Client: The target is holo-[acyl-carrier-protein] synthase: MVLSIGTDIVDVKRIEKIIERRGERFGKRILSPDEMIEWHEKNSSPAFLAKRFAAKEAISKALGTGIGKHVSFQNIIIGNEANGAPKASLKHGADKEMRKFGASKLLLSISDEREYALAFAVLSK

The starting minibinder is: MAISEAERRAQIRRIIRKQRRVERANREYRQSGGDPEKERKLERAALSYLRDVRRLERDSGGRPPVPPPFN

Computed backbone of the complex, before any changes:
């Protein structure tokens, strides 16, 4: 049973320009420490960061809060399942919001498009 | 085979419009407290959006995972 859906679309060039201006500090705001290591292994790719940014935005929208007081970027950790599919682990505020929803599953899709990162999140029972 | 830049931009504009439809349908569904008709509307909007995203990926030279033709 679908409870909520969140989507986000991020222009990779916009992320690239922010990285040029703010450097690693912007990535550190979006990514957990483990995700930062992964980002650096991928040569600090703007596309990598854009995908994680879009995924976390989409998830926060599905939770009904957006990124802010209740749910932060650090509350959402993006990884991959063994088959390569993206998955999210929720911590602290994000975990609390998911429990308030009564959701047991969070499904995530992230595009492989060169100019835009498109993320789609589903909360379900 | 890749599509023209103009066609790709048109696909992106359609995807952005469909994203807005998904967000509206989701808000209406949540406000209704789970109305089955609004759930179906949300699911249709979401599937339509996802089909366009997959098409954009394919037409732009990127590819989503394809189910094996031999299950």
């Amino acid at each position: 049973m679908v409870l909520s859906i969140g989507t986000d679309i991020v222009d990779v060039k916009r992320i690239e320009k922010i990285i040029e201006r703010r450097g690693e500090r912007f990535g550190k705001r979006i990514l957990s420490p483990d995700e930062m290591i992964e980002w650096h292994e991928k040569n600090s790719s703007p596309a990598f960061l854009a995908k994680r940014f879009a995924a976390k935005e989409a998830i926060s929208k599905a939770l009904g809060t957006g990124i802010g007081k209740h749910v932060s970027f650090q509350n959402i950790i993006i990884g991959n399942e063994a088959n390569g599919a993206p998955k999210a682990s929720l911590k602290h505020g994000a975990d609390k919001e998911m429990r308030k929803f009564g959701a047991s599953k969070l499904l995530l899709s992230i595009s492989d498009e060169r100019e835009y990162a498109l993320a789609f999140a589903v909360l379900s029972k | 085979m890749a599509i023209s830049e103009a066609e790709r931009r048109a696909q992106i504009r359609r995807i952005i419009r469909k994203q807005r439809r998904v967000e509206r349908a989701n808000r209406e569904y949540r406000q209704s407290g789970g109305d089955p008709e609004k759930e179906r509307k949300l699911e249709r909007a979401a599937l339509s959006y996802l089909r366009d995203v997959r098409r954009l990926e394919r037409d732009s030279g990127g590819r989503p995972p394809v189910p094996p033709p031999f299950n």

Consultant: All the structures and outcomes here are computed predictions about the binding interface, not measurements.

Client: How does Glu39→Gln + Arg63→Asn in the binder fare?

Consultant: Glu39, in helix 2, grazes target Met1 and Val2, while loop residue Arg63 has no lasting contact. The calculation favors the pair, which becomes the working design. The contacts stay the same, so they don't explain the gain.

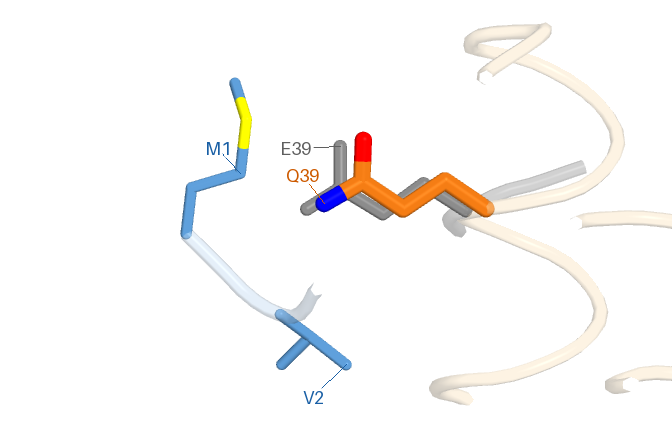
Glu39→Gln beside target Met1 and Val2, with the old side chain gray, the new one orange and target residues blue. Here and below, any dashes link polar atoms that lie close in one sampled model; only those that persist from model to model count as bonds in the text.

Client: What about Ala2→Arg + Arg8→Lys + Val22→Ile?

Consultant: Loop residue Ala2 has no steady partner. In helix 1, Arg8 forms salt bridges with target Glu113 and Glu115 but sits near target Arg114, and Val22 brushes target Ile5 and Thr7. This design is favored and carried forward. Lys8 keeps both bridges without the close positive neighbor, Ile22 packs against target Ile5 and Thr7, and Arg2 stays free. Less repulsion and fuller packing may both help.

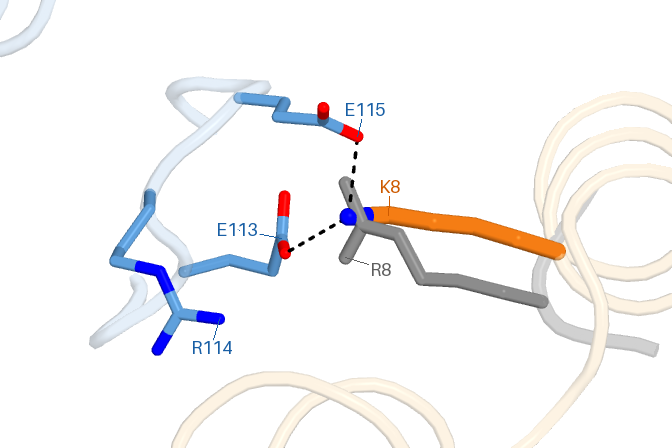
Arg8→Lys with target Glu113, Arg114 and Glu115.

Client: And Lys8→Gln + Arg30→Asn?

Consultant: Lys8 holds those two bridges, and Arg30, further along helix 1, rests against target Phe101. The pair is disfavored, so the working design stands. Gln8 offers the glutamates only hydrogen bonds, and Asn30 hardly reaches the ring. Losing charge pairing, packing or both is the likely cost.

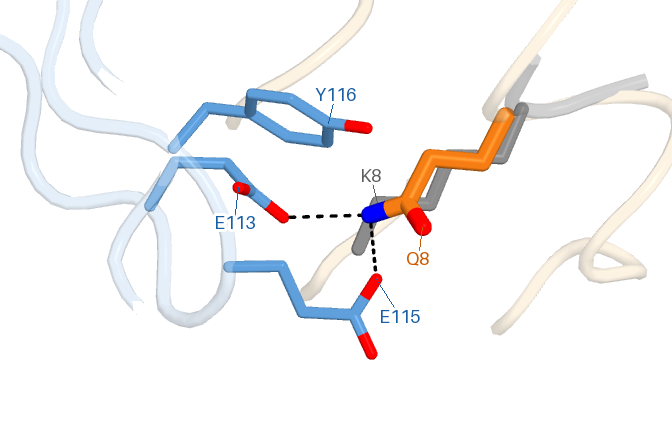
Lys8→Gln with target Glu113, Glu115 and Tyr116.

Client: What happens with Ile12→Val + Asn26→His + Tyr49→Ile?

Consultant: In helix 1, Ile12 contacts target Tyr116, and Asn26 hydrogen-bonds to target Ser4 and the Ile5 backbone. Tyr49, in helix 2, covers target Thr7 and Phe120. The calculation strongly disfavors this design. The binder shifts, His26 loses the backbone bond, and Ile49 loses target Thr7, although Val12 gains neighbors. The losses probably outweigh the new packing.

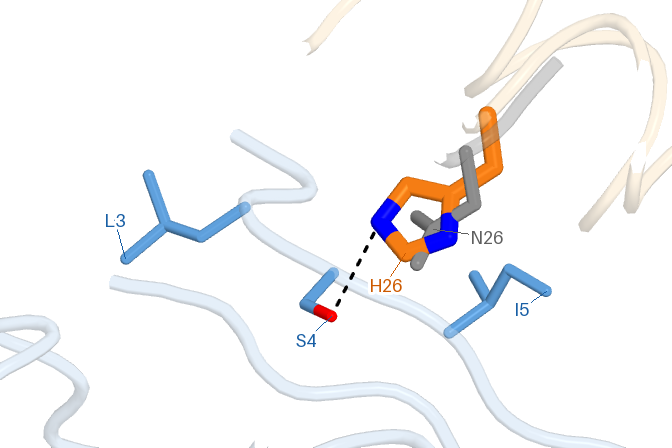
Asn26→His with target Leu3, Ser4 and Ile5.

Client: How about Ile16→Arg + Arg30→Ile + Phe70→Leu?

Consultant: Ile16, in helix 1, just reaches target Ile9, Arg30 lies on target Phe101, and loop residue Phe70 has no stable contact. Favored by the calculation, this becomes the working design. Arg16 packs against target Ile9, Ile30 keeps the ring contact, and Leu70 grazes target Lys42. Arginine's reach and a nonpolar partner for the ring plausibly help.

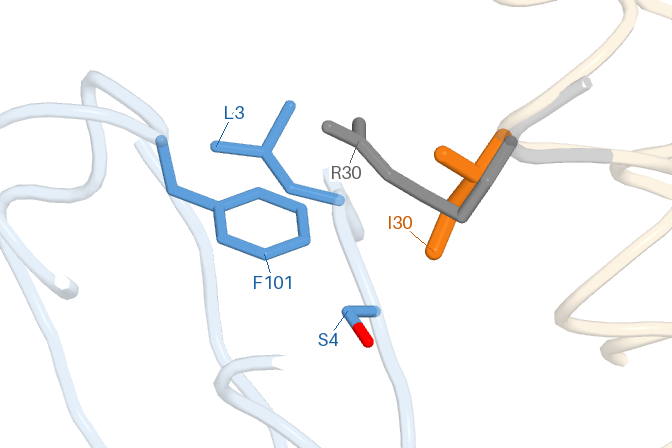
Arg30→Ile with target Leu3, Ser4 and Phe101.

Client: What does Ile12→Leu + Gln19→Ala do?

Consultant: Ile12 touches target Tyr116, while Gln19, in helix 1, hydrogen-bonds to target Thr7 and leans on target Ile9. The calculation is about indifferent, so neither mutation is kept. Leu12 preserves its contact, Ala19 loses the bonds, and binder Glu23 loses its salt bridge to target Lys61. The contacts don't explain why this costs so little.

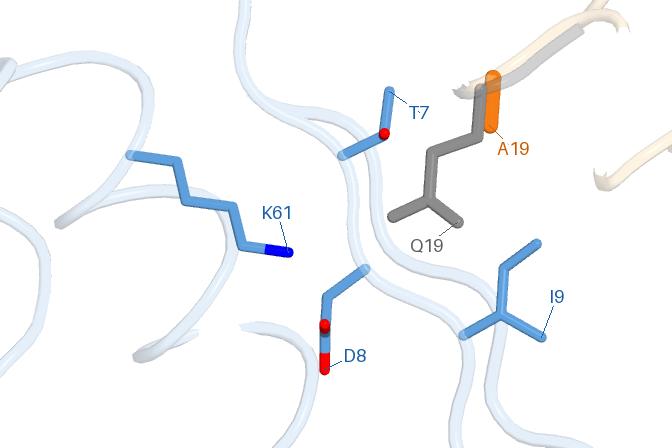
Gln19→Ala with target Thr7, Asp8, Ile9 and Lys61.

Client: And Arg16→Gln + Asn26→Ser + Gly62→Ala?

Consultant: Arg16 lies against target Ile9, Asn26 bonds to target Ser4 and Ile5, and loop residue Gly62 skims target Asp112. This design is strongly disfavored. Ala62 gains packing on the aspartate, but Gln16 and Ser26 scarcely meet their partners, probably because both are shorter.

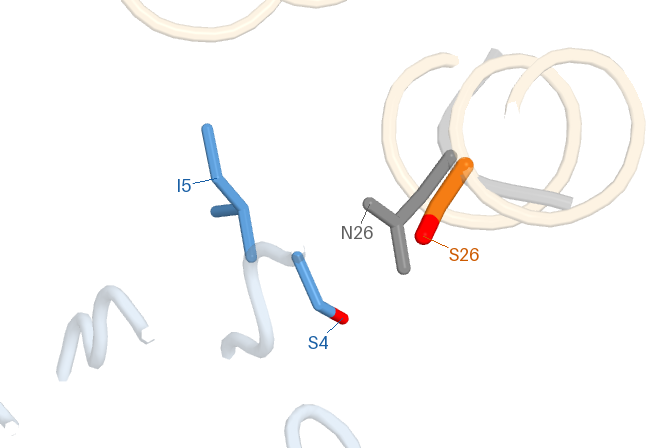
Asn26→Ser with target Ser4 and Ile5.

Client: What about Ile15→Thr + Leu50→Phe + Gly62→Asp?

Consultant: Ile15, in helix 1, packs against target Ile9 and Leu118, and Leu50, in helix 2, against target Phe120. Gly62 lies near target Asp112. The calculation disfavors the set. Asp62 gains a salt bridge to target Arg114, but Thr15 loses target Leu118 and Phe50 leaves target Phe120. The bridge apparently cannot repay the lost nonpolar packing.

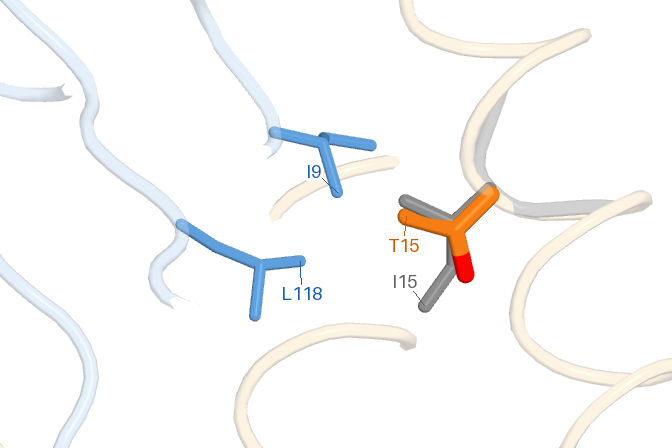
Ile15→Thr with target Ile9 and Leu118.

Client: How does Ile12→Trp + Glu57→Asn fare?

Consultant: Ile12 sits on target Tyr116. Glu57, in helix 2, contacts target Ser111 and Asp112, bonding to the latter's backbone. The pair is strongly disfavored. Trp12 spreads across target Ile9, Glu113, Tyr116 and Leu118, the binder moves, and Asn57 loses the bond. The bulky ring may crowd out binder Ile15, which loses its packing.

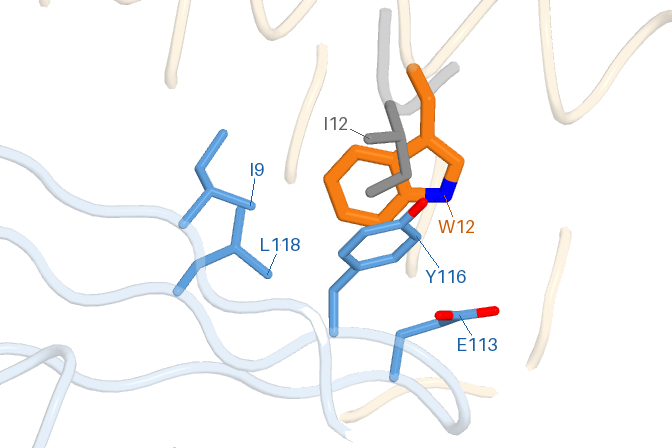
Ile12→Trp with target Ile9, Glu113, Tyr116 and Leu118.

Client: And Lys8→Ala + Leu42→Lys + Pro64→Gly?

Consultant: Lys8 bridges target Glu113 and Glu115, Leu42 in helix 2 covers target Ile5, and loop residue Pro64 brushes target Asp112. The calculation strongly disfavors this design. It yields no reliable binding arrangement, so new contacts are unknown. Removing salt bridges, placing charge against a nonpolar residue and loosening the loop could each contribute.

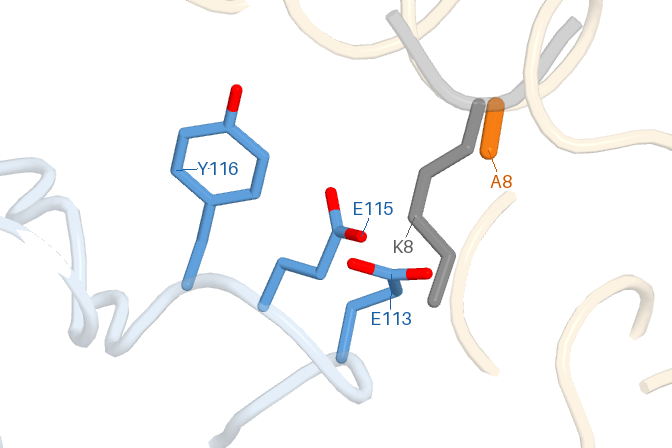
Lys8→Ala with target Glu113, Glu115 and Tyr116.

Client: What comes of Glu43→Tyr + Tyr49→Arg + Pro69→Asp?

Consultant: Glu43, in helix 2, grazes target Val2, Tyr49 covers target Thr7 and Phe120, and loop residue Pro69 has no steady partner. The result is essentially a tie, and the working design stays. Tyr43 packs against the valine, Arg49 trades target Phe120 for a bond to the target Asp8 backbone, and Asp69 remains free. Gains and losses may cancel.

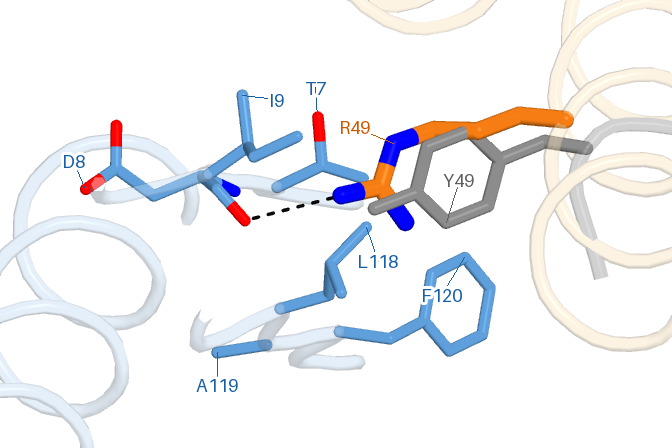
Tyr49→Arg with target Thr7, Asp8 and Phe120.

Client: How about Ser60→Tyr + Asn63→His?

Consultant: Ser60, in helix 2, hydrogen-bonds to target Glu113, and Asn63 lightly touches target Asp112. This pair is disfavored. His63 packs against the aspartate, but binder Glu57 stops doing so, Tyr60 loses the bond, and the binder shifts. Tyrosine may be too long to place its hydroxyl where serine does.

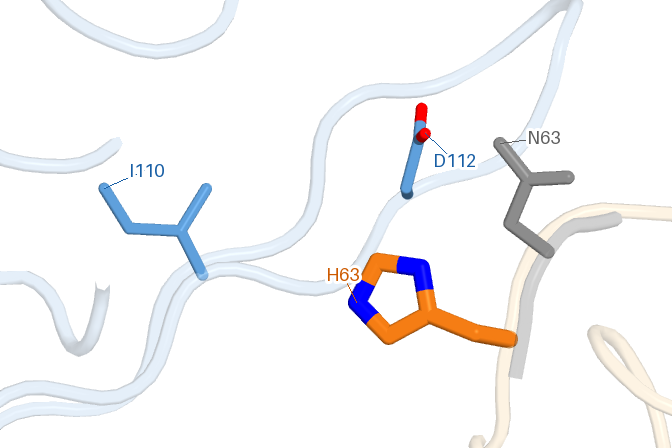
Asn63→His with target Ile110 and Asp112.

Client: And Tyr49→Leu + Leu50→Pro + Asn71→Asp?

Consultant: Tyr49 and Leu50 share target Phe120, Tyr49 also meets target Thr7, and terminal Asn71 has no regular contact. The design is strongly disfavored. The replacements keep those partners, though binder Ile22 and Ala46 lose packing. Proline lacks the backbone hydrogen a helix needs, so it may distort helix 2.

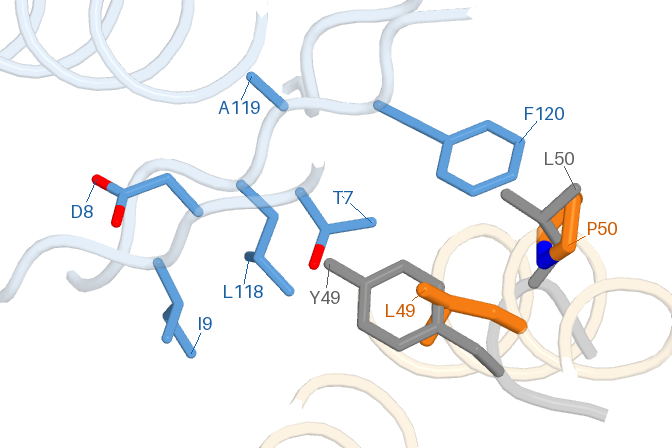
Tyr49→Leu + Leu50→Pro with target Thr7, Leu118 and Phe120.

Client: What about Glu43→Met + Glu57→Thr + Val66→Trp?

Consultant: Glu43 brushes target Val2, Glu57 holds target Ser111 and Asp112, and loop residue Val66 has no lasting contact. The calculation favors this set, making it the working design. The binder repositions, Met43 packs against the valine, and Thr57 largely lets go. Trp66 rests on target Ala85 while its backbone bonds to target Ser109 and Ile110. Binder Asn63 and Gln39 gain bonds to target Asp112 and Val2, respectively. Docking the loop along the target strand probably helps, though no mutation can be singled out.

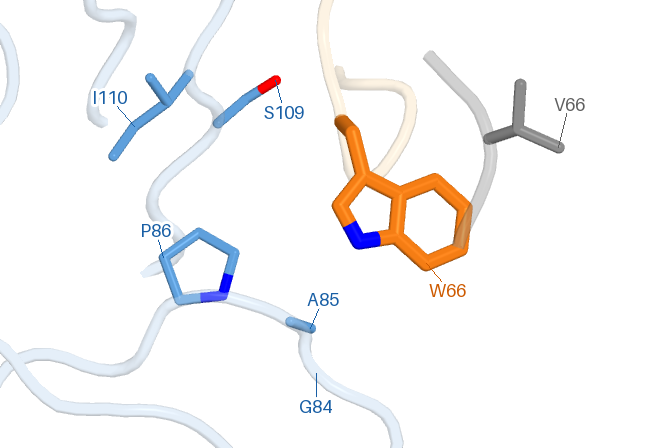
Val66→Trp with target Ala85, Ser109 and Ile110, the old binder overlaid on the new pose.

Client: What does Glu23→Arg + Pro64→Ala + Pro69→Asn do?

Consultant: Glu23, in helix 1, pairs with target Lys61. Pro64 now skims target Ile110 and Ser111, and Pro69 packs against target Ser109 and Phe120. This design is disfavored. Ala64 keeps its light contacts, but Arg23 and Asn69 disengage, and binder Trp66 loses a backbone bond. Charge reversal and a looser loop are plausible causes.

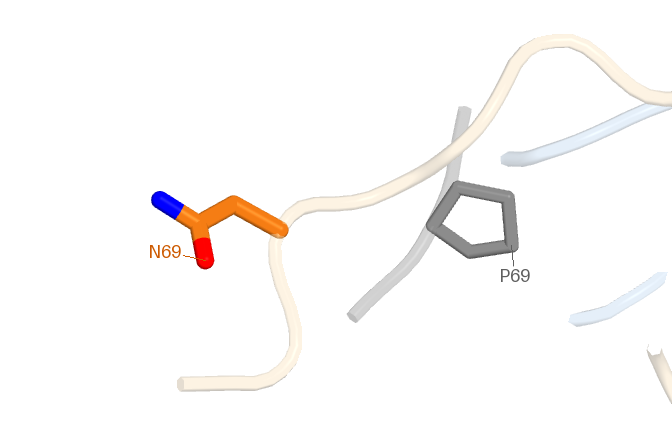
Pro69→Asn, the old binder overlaid on the new pose, with no target residue near enough to draw.

Client: And Gln19→Ala + Tyr49→Trp + Trp66→Ala?

Consultant: Gln19 bonds to the target Thr7 backbone, Tyr49 covers target Thr7 and Phe120, and Trp66 engages target Ala85, Ser109 and Ile110. The calculation disfavors the combination. Trp49 adds target Leu118, but Ala19 loses its bond, Ala66 keeps only target Ser109, and binder Pro67 loses contacts. Since Gln19→Ala is tolerated in an earlier design, the loop is the likelier cause.

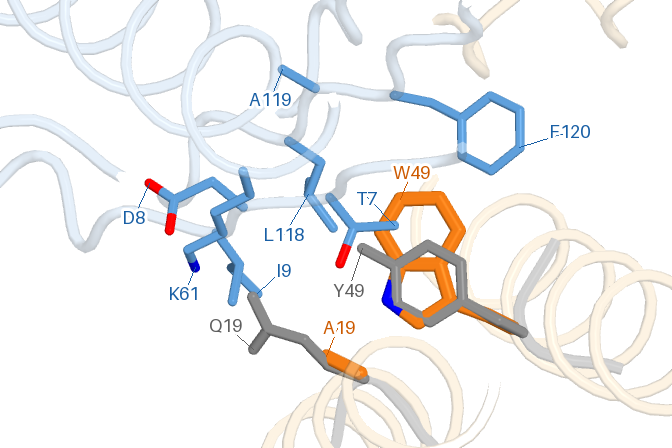
Tyr49→Trp + Gln19→Ala with target Thr7, Leu118 and Phe120.

Client: How does Glu23→Val + Gln39→Glu + Leu50→Phe fare?

Consultant: Glu23 bridges to target Lys61, Gln39 bonds to the target Val2 backbone, and Leu50 contacts target Phe120. The set is disfavored. Phe50 keeps its partner, while Val23 and Glu39 lose theirs. Those losses probably matter: valine has no charge, and glutamate lacks glutamine's hydrogen-bond donor.

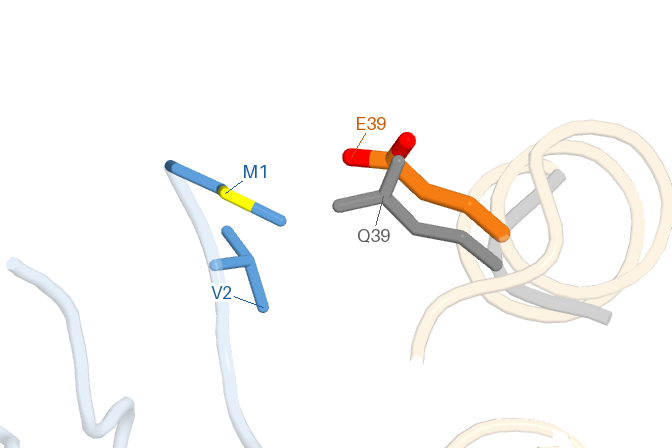
Gln39→Glu with target Met1 and Val2.

Client: What about Glu5→Asp + Arg16→Leu + Val53→Phe?

Consultant: Glu5, in helix 1, sits near the like-charged target Glu115, Arg16 lies on target Ile9, and Val53, in helix 2, meets target Leu118. The calculation disfavors this design. Asp5 escapes the repulsion and Phe53 adds target Ile9 and Ser111, but Leu16 hardly reaches its partner, and binder Gln19 and Trp66 each lose a hydrogen bond. The larger ring may disturb the surrounding fit.

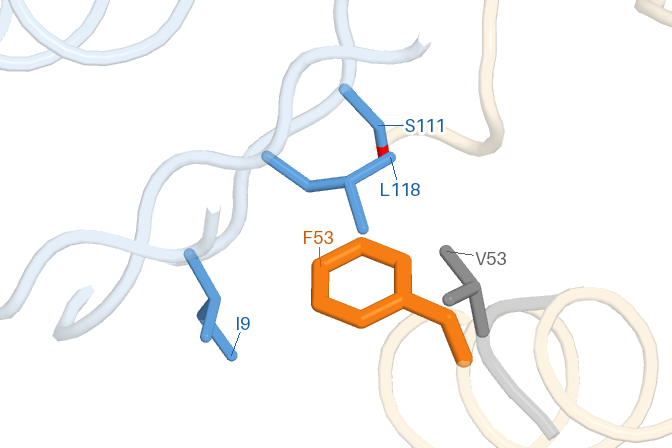
Val53→Phe with target Ile9, Ser111 and Leu118.

Client: Which design is best overall?

Consultant: The working design completed by Glu43→Met + Glu57→Thr + Val66→Trp is strongly favored over the start, with a confidently predicted interface. It also carries Arg2, Lys8, Arg16, Ile22, Ile30, Gln39, Asn63 and Leu70.

Its sequence is: MRISEAEKRAQIRRIRRKQRRIERANREYIQSGGDPEKQRKLMRAALSYLRDVRRLTRDSGGNPPWPPPLN

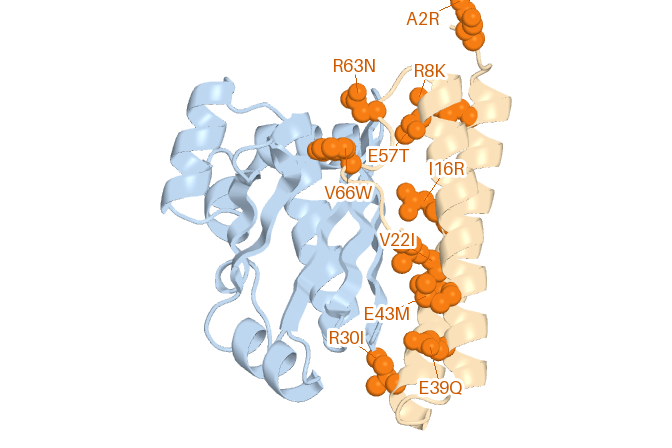
The final complex, with the target pale blue, the binder pale orange and side chains that differ from the start as orange spheres.

Client: So what does this target want from a binder?

Consultant: The mutations come in groups, so individual preferences are inferences. The predictions favor nonpolar cover for the target's strands, from binder Ile12, Ile22, Leu42, Tyr49, Leu50 and Val53, extended by Ile30 on target Phe101, Met43 on target Val2 and the long Arg16 on target Ile9.

They also favor matched polar groups: positive Lys8 between target Glu113 and Glu115, negative Glu23 by target Lys61, and amides at binder positions 26 and 39 that reach the target backbone. The loop fares best bonded along target Ser109 to Asp112, with Trp66, Pro67 and Pro69 packing alongside.

They disfavor designs that remove those charges, replace Asn26, shrink Ile15 or Trp66, put large rings at binder positions 12, 50, 53 or 60, or introduce proline into helix 2. Added contacts often fail to pay when existing ones are lost.